# Minibinder replacements against a YdhG-like protein

The binder covers a patch of strands and loops on a YdhG-like domain-containing protein from Alphaproteobacteria, where aromatic rings lie among polar and basic side chains. Every structure and binding effect below is a model's prediction, and none has been measured.

Target sequence: MTGRKTSAEVEAYLDQIPEPQRALLERIRDVVWAEAPDAEEVIAYGIPTFKLSGNLVHYAAFKNHLSFFPGGTAHNEALKDELQGYRIAKGTIQFTLDKPLPDDLVRKIVRLRIAENRELAAARKASKKKG

Starting binder, 94 residues: SSYNENYTEEEKKEIERKRKIYRELLDIMEEYLDKNNIDDDNYYDLRDILDDIDPPSLLILYMFKKYSEEQEKLLKKKDKKLAKRFVKVAKKLN

The predicted pose of the binder on its target:
Amino acid sequence: MTGRKTSAEVEAYLDQIPEPQRALLERIRDVVWAEAPDAEEVIAYGIPTFKLSGNLVHYAAFKNHLSFFPGGTAHNEALKDELQGYRIAKGTIQFTLDKPLPDDLVRKIVRLRIAENRELAAARKASKKKG
Amino acid sequence: SSYNENYTEEEKKEIERKRKIYRELLDIMEEYLDKNNIDDDNYYDLRDILDDIDPPSLLILYMFKKYSEEQEKLLKKKDKKLAKRFVKVAKKLN
């Protein structure tokens, strides 16, 4: 836990989120850190973002819901049945206090995203010749 | 348990209008990034999801909005010609 590479800006963001919503975001954080201990946590797009070989996943609290955005699209096909019951829009998962994201679901999404992000980062380096 | 993204026809039209504008803004950022040989993870993320999302989620639209605000500030400091083009396109979002 003490080796987590987060930022003051992420902590400031989380400090604005009331309980029990904050606890749901902290649970996502714990799962992500367990799967990606070398990740860095920053603010990007105004929301908390994990980085590991590029942007890995994002999470946010809004007035009436919470959002988890794992990036990419690999989870849409692989986890379609497990994502039933959540409000999904092209990889963005909305959830509420009544139906939090199970740890196992978050874990599976993060694992898929790590693999996808490594491939995308390599492809971007190969295609960066245009300049 | 059963939520799917449901937009009215008016919401879909407004989302598509904004998606086209964000595409123009990303095209301007591509010129800037290529000209200066800059690697921007946030640009790549948004470029990758722009055409695969129809209609984009409200979170994704928020991410485009925040990115655009940040890049407008960057361009005003770094490339005034591109900044002028960027601002002109961004005004269409209003």

The starting binder is the first running best, and its helices 2 and 3 supply most of the interface.

## 1. E5T/M63R

Carrying E5T/M63R, the binder is predicted to attach less firmly. Binder loop residue E5 rests on target A89, and M63 in helix 3 lies against target Y45, H58 and F69. The variant has no reliable pose. Arginine's charge may suit that aromatic cluster poorly, though E5T could also contribute.

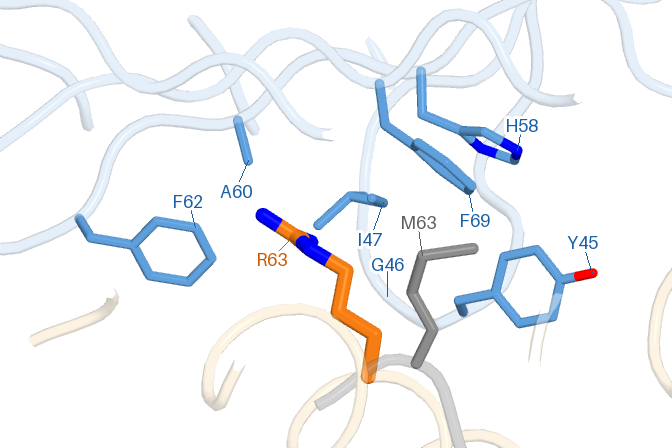
M63R overlaid on the earlier pose near target Y45, H58 and F69, with the old side chain gray, the new one orange and target residues blue. Only one of the repeated predictions is pictured each time, with dashes for its possible hydrogen bonds; the text follows the consensus of the predictions, so the two can differ.

## 2. S57V/E70N

With S57V/E70N in place, predicted engagement is worse than for the running best. Binder S57, in the loop before helix 3, touches target A89, while binder E70 has no lasting partner. Valine trades a hydroxyl for branched bulk, but with no dependable pose the cause stays open.

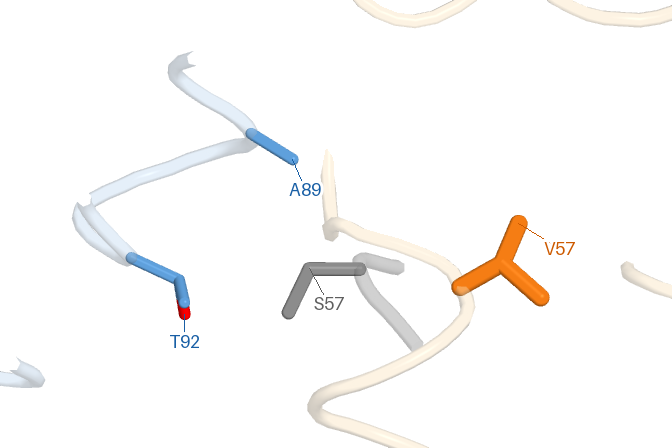
S57V overlaid on the earlier pose beside target A89 and T92.

## 3. E5K/Y62W

The binder is altered by E5K/Y62W, and its modelled grip loosens. E5K reverses the binder's charge beside target A89. Y62W enlarges a helix 3 ring that only grazes target Y45 and G46. The model cannot place this variant confidently, and either replacement could be responsible.

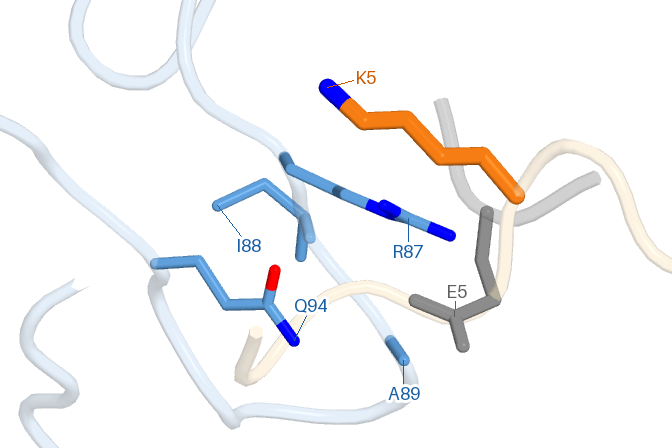
E5K overlaid on the earlier pose near target R87, A89 and Q94.

## 4. Y67R

By the model's reckoning, the Y67R variant is a weaker binder than the running best. Binder Y67 in helix 3 leans on target Y45, and arginine leaves no convincing pose. This lone replacement suggests that an aromatic ring suits the spot better than a flexible, charged chain.

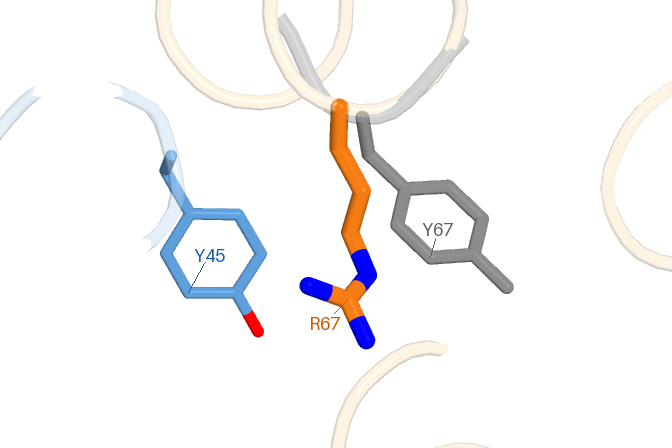
Y67R overlaid on the earlier pose beside target Y45.

## 5. E5G/L46E

Introduced into this binder, E5G/L46E is a predicted setback for binding. Glycine removes the side chain touching target A89, and glutamate puts a charge where binder L46, in helix 2, meets target Y45. The pose becomes uncertain, possibly through loss of that nonpolar contact.

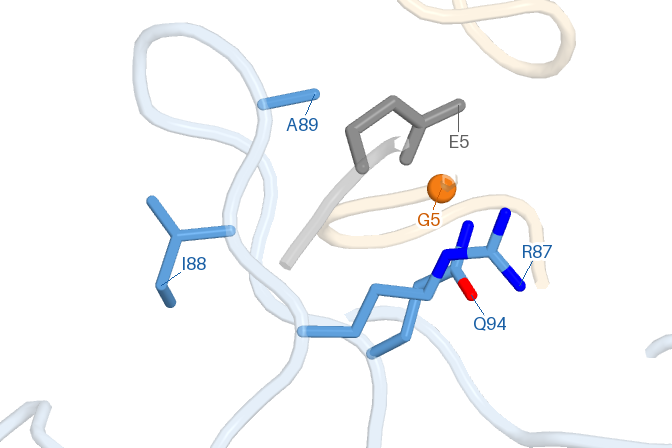
E5G overlaid on the earlier pose near target R87, I88 and A89.

## 6. N4S/D54Y

Carrying N4S/D54Y, the binder is expected to hold the target less firmly. Of these binder loop residues, N4 has no regular partner and D54 only brushes target K90. No reliable pose emerges, which such marginal contacts do little to explain.

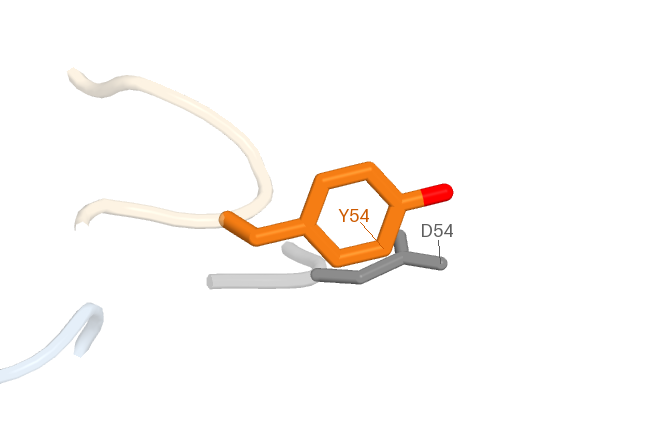
D54Y, with no target residue close enough to draw.

## 7. L59A

With L59A in place, the target is predicted to be engaged worse than by the running best. Binder L59 in helix 3 sits against target F62 and T92. Alanine is probably too short to reach them and offers no other interaction, and the model finds no settled pose.

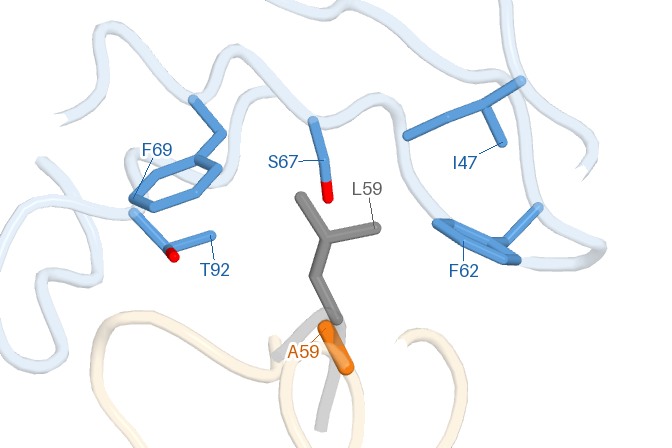
L59A overlaid on the earlier pose near target F62, S67, F69 and T92.

## 8. N6L/L46H

N6L/L46H loosens the binder's computed grip. Binder loop residue N6 hardly reaches target R87, whereas binder L46 lies on target Y45. The variant's placement is unreliable. Like design 5, this hints that polarity at binder position 46 is costly, but neither design isolates it.

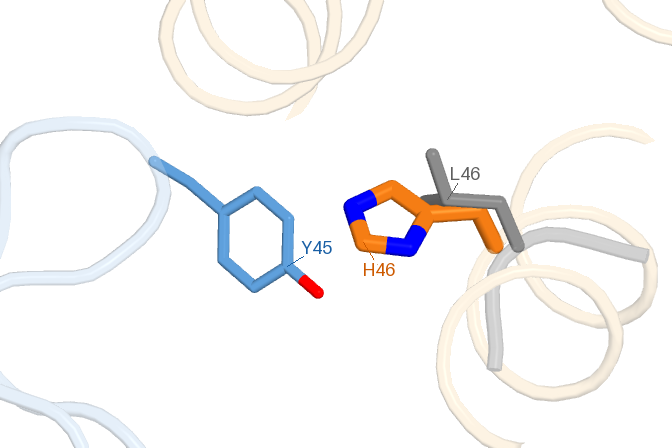
L46H beside target Y45.

## 9. N4D/D41M

The model rates N4D/D41M about as good a binder as the running best. Binder position 4 stays without a steady partner. Binder D41 in helix 2 forms a salt bridge with target K51 and touches target G54, whereas M41 meets target L120 in a different pose. The tie therefore says little about the bridge's value, and the starting binder is kept.

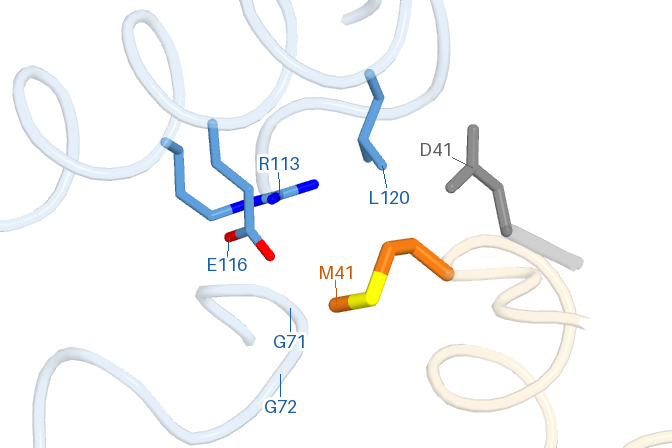
D41M near target R113, E116 and L120, with the old binder overlaid on the new pose.

## 10. E5H/N6Q

Introduced into the binder, E5H/N6Q sets predicted binding back. It removes a negative charge beside target A89 and lengthens an amide that skims target R87. No trustworthy pose remains. Every design replacing binder E5 has fared worse, though always with a second replacement.

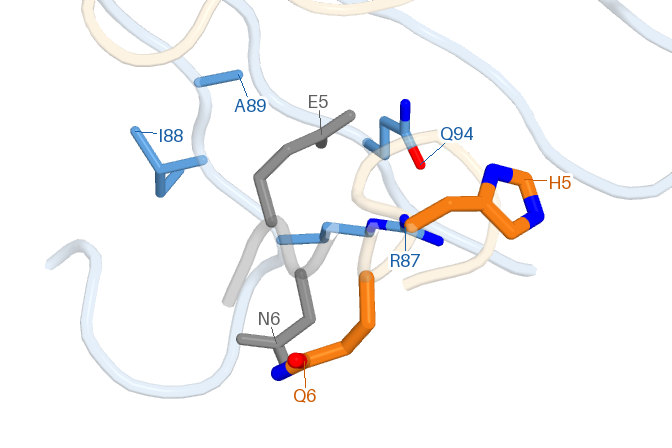
E5H/N6Q overlaid on the earlier pose near target R87, I88 and A89.

## 11. L59D

Carrying L59D, the binder is predicted to attach more firmly. Where leucine lies against target F62 and T92, aspartate contacts target F62, H65 and F69 and hydrogen-bonds to target H65, S67 and Q94. These polar partners probably reward a carboxylate, whose bonds neither leucine nor alanine can supply.

Elsewhere, binder D52 gains a salt bridge to target K90, binder I60 reaches target G91, and binder Y62 meets target F62. Binder D48 loses its bridge to target R124, and binder I49 leaves target F69. This design becomes the running best.

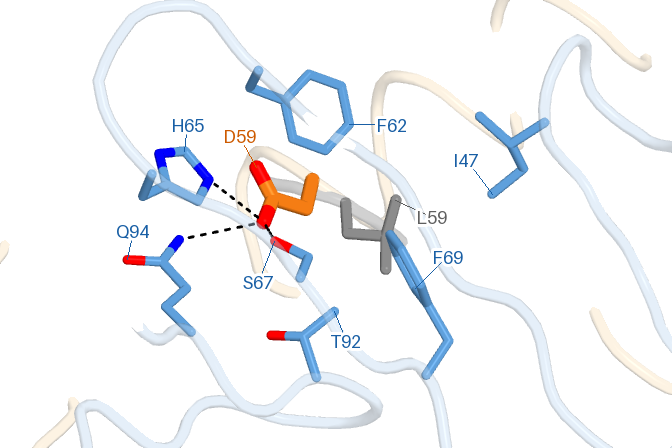
L59D among target F62, H65, S67, F69 and Q94.

## 12. Y3G/D45E

With Y3G/D45E in place, predicted engagement is far better than for the running best. Binder loop residue Y3 hydrogen-bonds to target H75 and lies on target H75, I88 and A89; glycine instead bonds backbone to backbone with target I88.

In helix 2, binder D45 bonds to target N55, while E45 touches and hydrogen-bonds to target Y45, N55 and H58. Glutamate's extra methylene plausibly supplies the reach, though the gain belongs to the pair. Both replacements are carried forward.

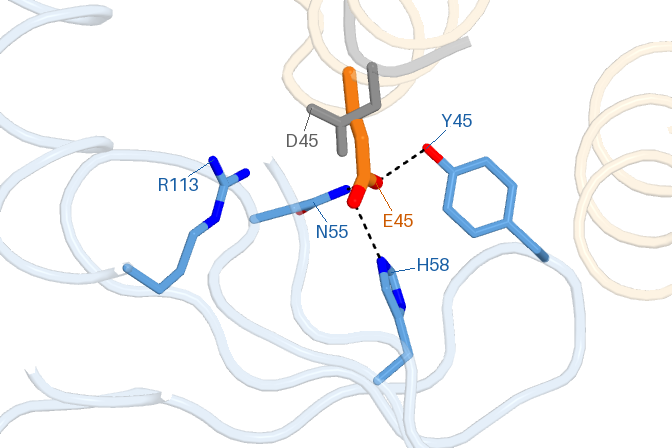
D45E near target Y45, N55 and H58.

## 13. N42H/E45D

The binder is altered by N42H/E45D, and its predicted grip loosens greatly. In helix 2, binder H42 keeps asparagine's contacts with target Y45 and N55 and adds a hydrogen bond to that tyrosine. Binder D45 still bonds to both but falls short of target H58.

Binder D41 also loses its bridge to target K51, despite new contacts elsewhere with target G46, I47 and K90. The shorter acid is a plausible cause, but histidine may share the blame.

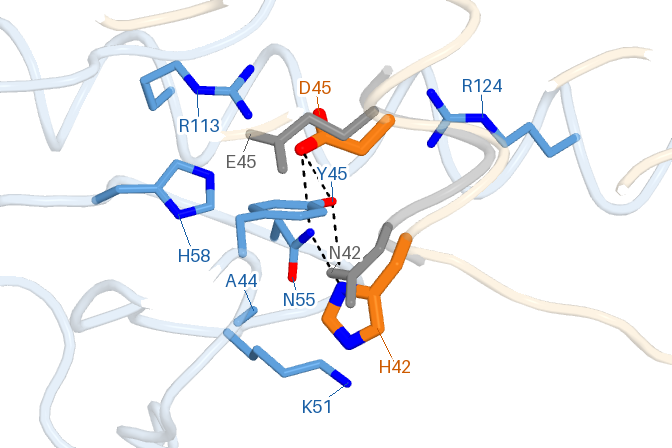
N42H/E45D near target Y45, K51, N55 and H58.

## 14. G3Y/I60W

By the model's reckoning, G3Y/I60W is a stronger binder than the running best. The binder's restored Y3 rests on target A89, giving up glycine's backbone bond to target I88. In helix 3, binder I60 touches target F69, G91 and T92. W60 spans target Y45 and F69 and hydrogen-bonds to target T92 and the backbone of target K90 and G91.

Tryptophan's broad ring and polar NH seem suited to this mixed surface, although its contribution is not isolated. Binder I49 and M63 gain contacts with target K90 and I47 respectively, while binder S57 leaves target A89. This becomes the running best.

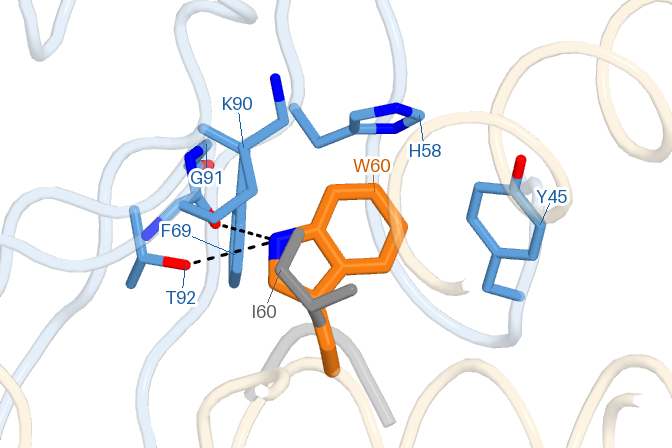
I60W among target Y45, F69, K90, G91 and T92.

## 15. Y43P/L58E

Introduced into this binder, Y43P/L58E is predicted to be about neutral for binding. Neither binder position, in helices 2 and 3 respectively, touches the target consistently before or after, which may explain the tolerance. Binder Y3 picks up target R87 and binder D41 picks up target N55, but the running best stands.

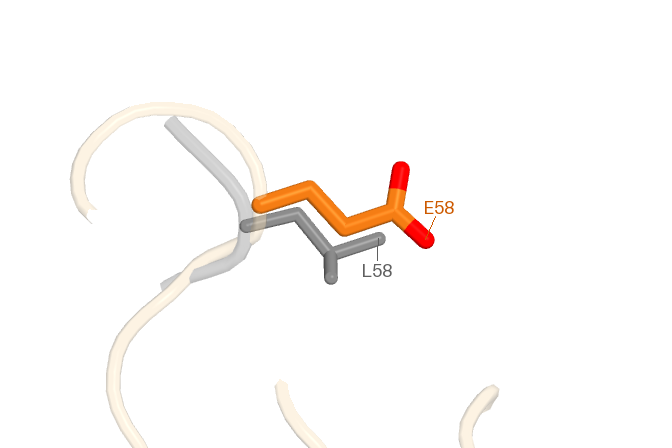
L58E, with no target residue near enough to show.

## 16. S68V

Carrying S68V, the binder is expected to attach about as firmly. Neither side chain at this helix 3 position has a steady target partner. Binder Y3 gains target H75, binder D48 and I49 gain backbone hydrogen bonds to target K90, and binder D59 no longer packs against target H65. The replacement is not kept.

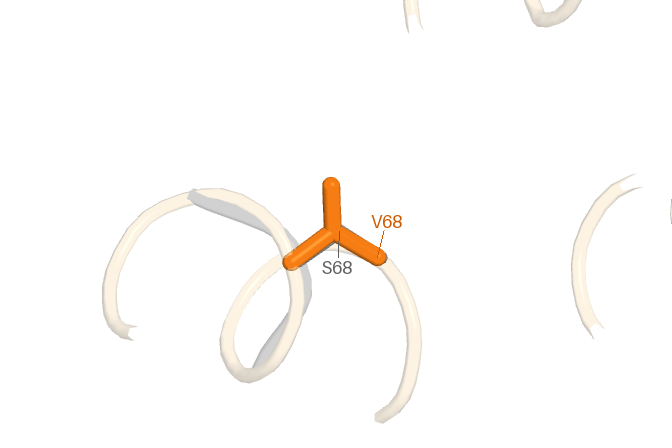
S68V, with no target residue within drawing range.

## 17. Y62F/M63Q

With Y62F/M63Q in place, modelled engagement is far worse than for the running best. Binder Y62 contacts target F62, and binder M63 nestles among target Y45, I47, H58 and F69. No credible pose survives. As in design 1, polarity at binder position 63 is the natural suspect, but the lost tyrosine hydroxyl may matter too.

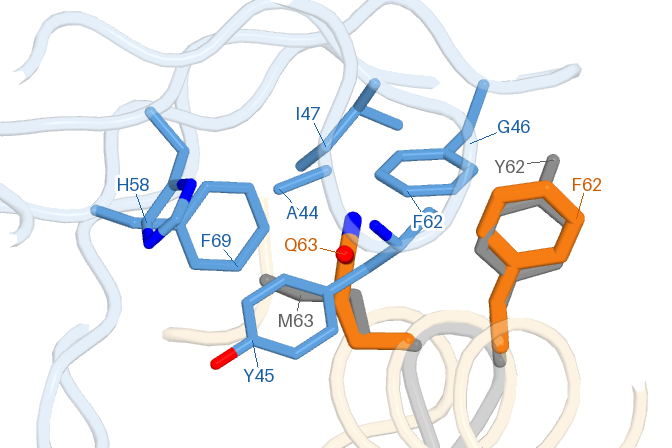
Y62F/M63Q overlaid on the earlier pose near target Y45, I47, H58, F62 and F69.

## 18. E45F

E45F greatly loosens the binder's predicted grip. Phenylalanine touches target Y45, N55, H58 and G71 but cannot make glutamate's hydrogen bonds. The binder also loses the D41 bridge to target K51, the I49 contact with target K90 and the W60 contact with target Y45. Reach without hydrogen bonding appears insufficient here.

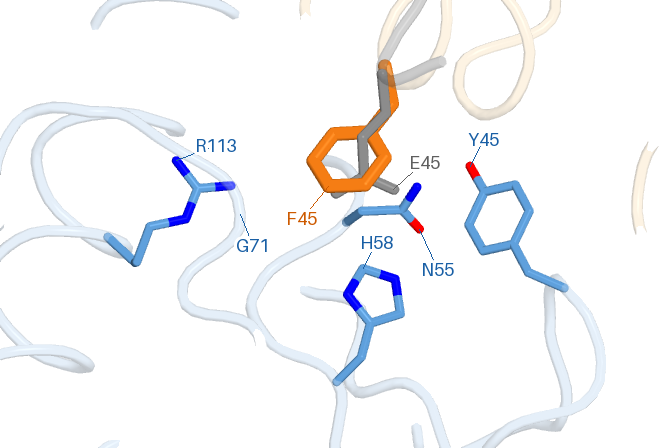
E45F near target Y45, N55, H58 and G71.

## What the target wants

Design 14 is the overall best, differing from the start by D45E/L59D/I60W. Its interface is modelled confidently, and its predicted binding is far better than the starting binder's.

Final binder: SSYNENYTEEEKKEIERKRKIYRELLDIMEEYLDKNNIDDDNYYELRDILDDIDPPSLDWLYMFKKYSEEQEKLLKKKDKKLAKRFVKVAKKLN

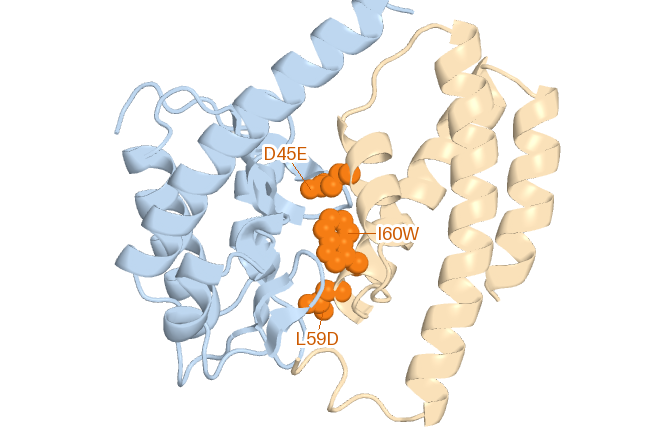
The final complex, with the target pale blue, the binder pale orange and side chains that differ from the start as orange spheres.

The predictions favor acids that can reach polar partners: binder D59 for target H65, S67 and Q94, and binder E45 for target Y45, N55 and H58. They also favor nonpolar and aromatic cover around target Y45 and F69, supplied by binder L46, W60, M63 and Y67, although only position 67 was tested alone. Binder N42 adds hydrogen bonds, and binder D41 and D52 pair with target K51 and K90.

The clearest things to avoid are alanine at binder position 59, phenylalanine at 45 and arginine at 67. Paired replacements also argue, less firmly, against polar side chains at binder positions 46 and 63, the shorter acid at 45, and changes to binder E5 in the starting design.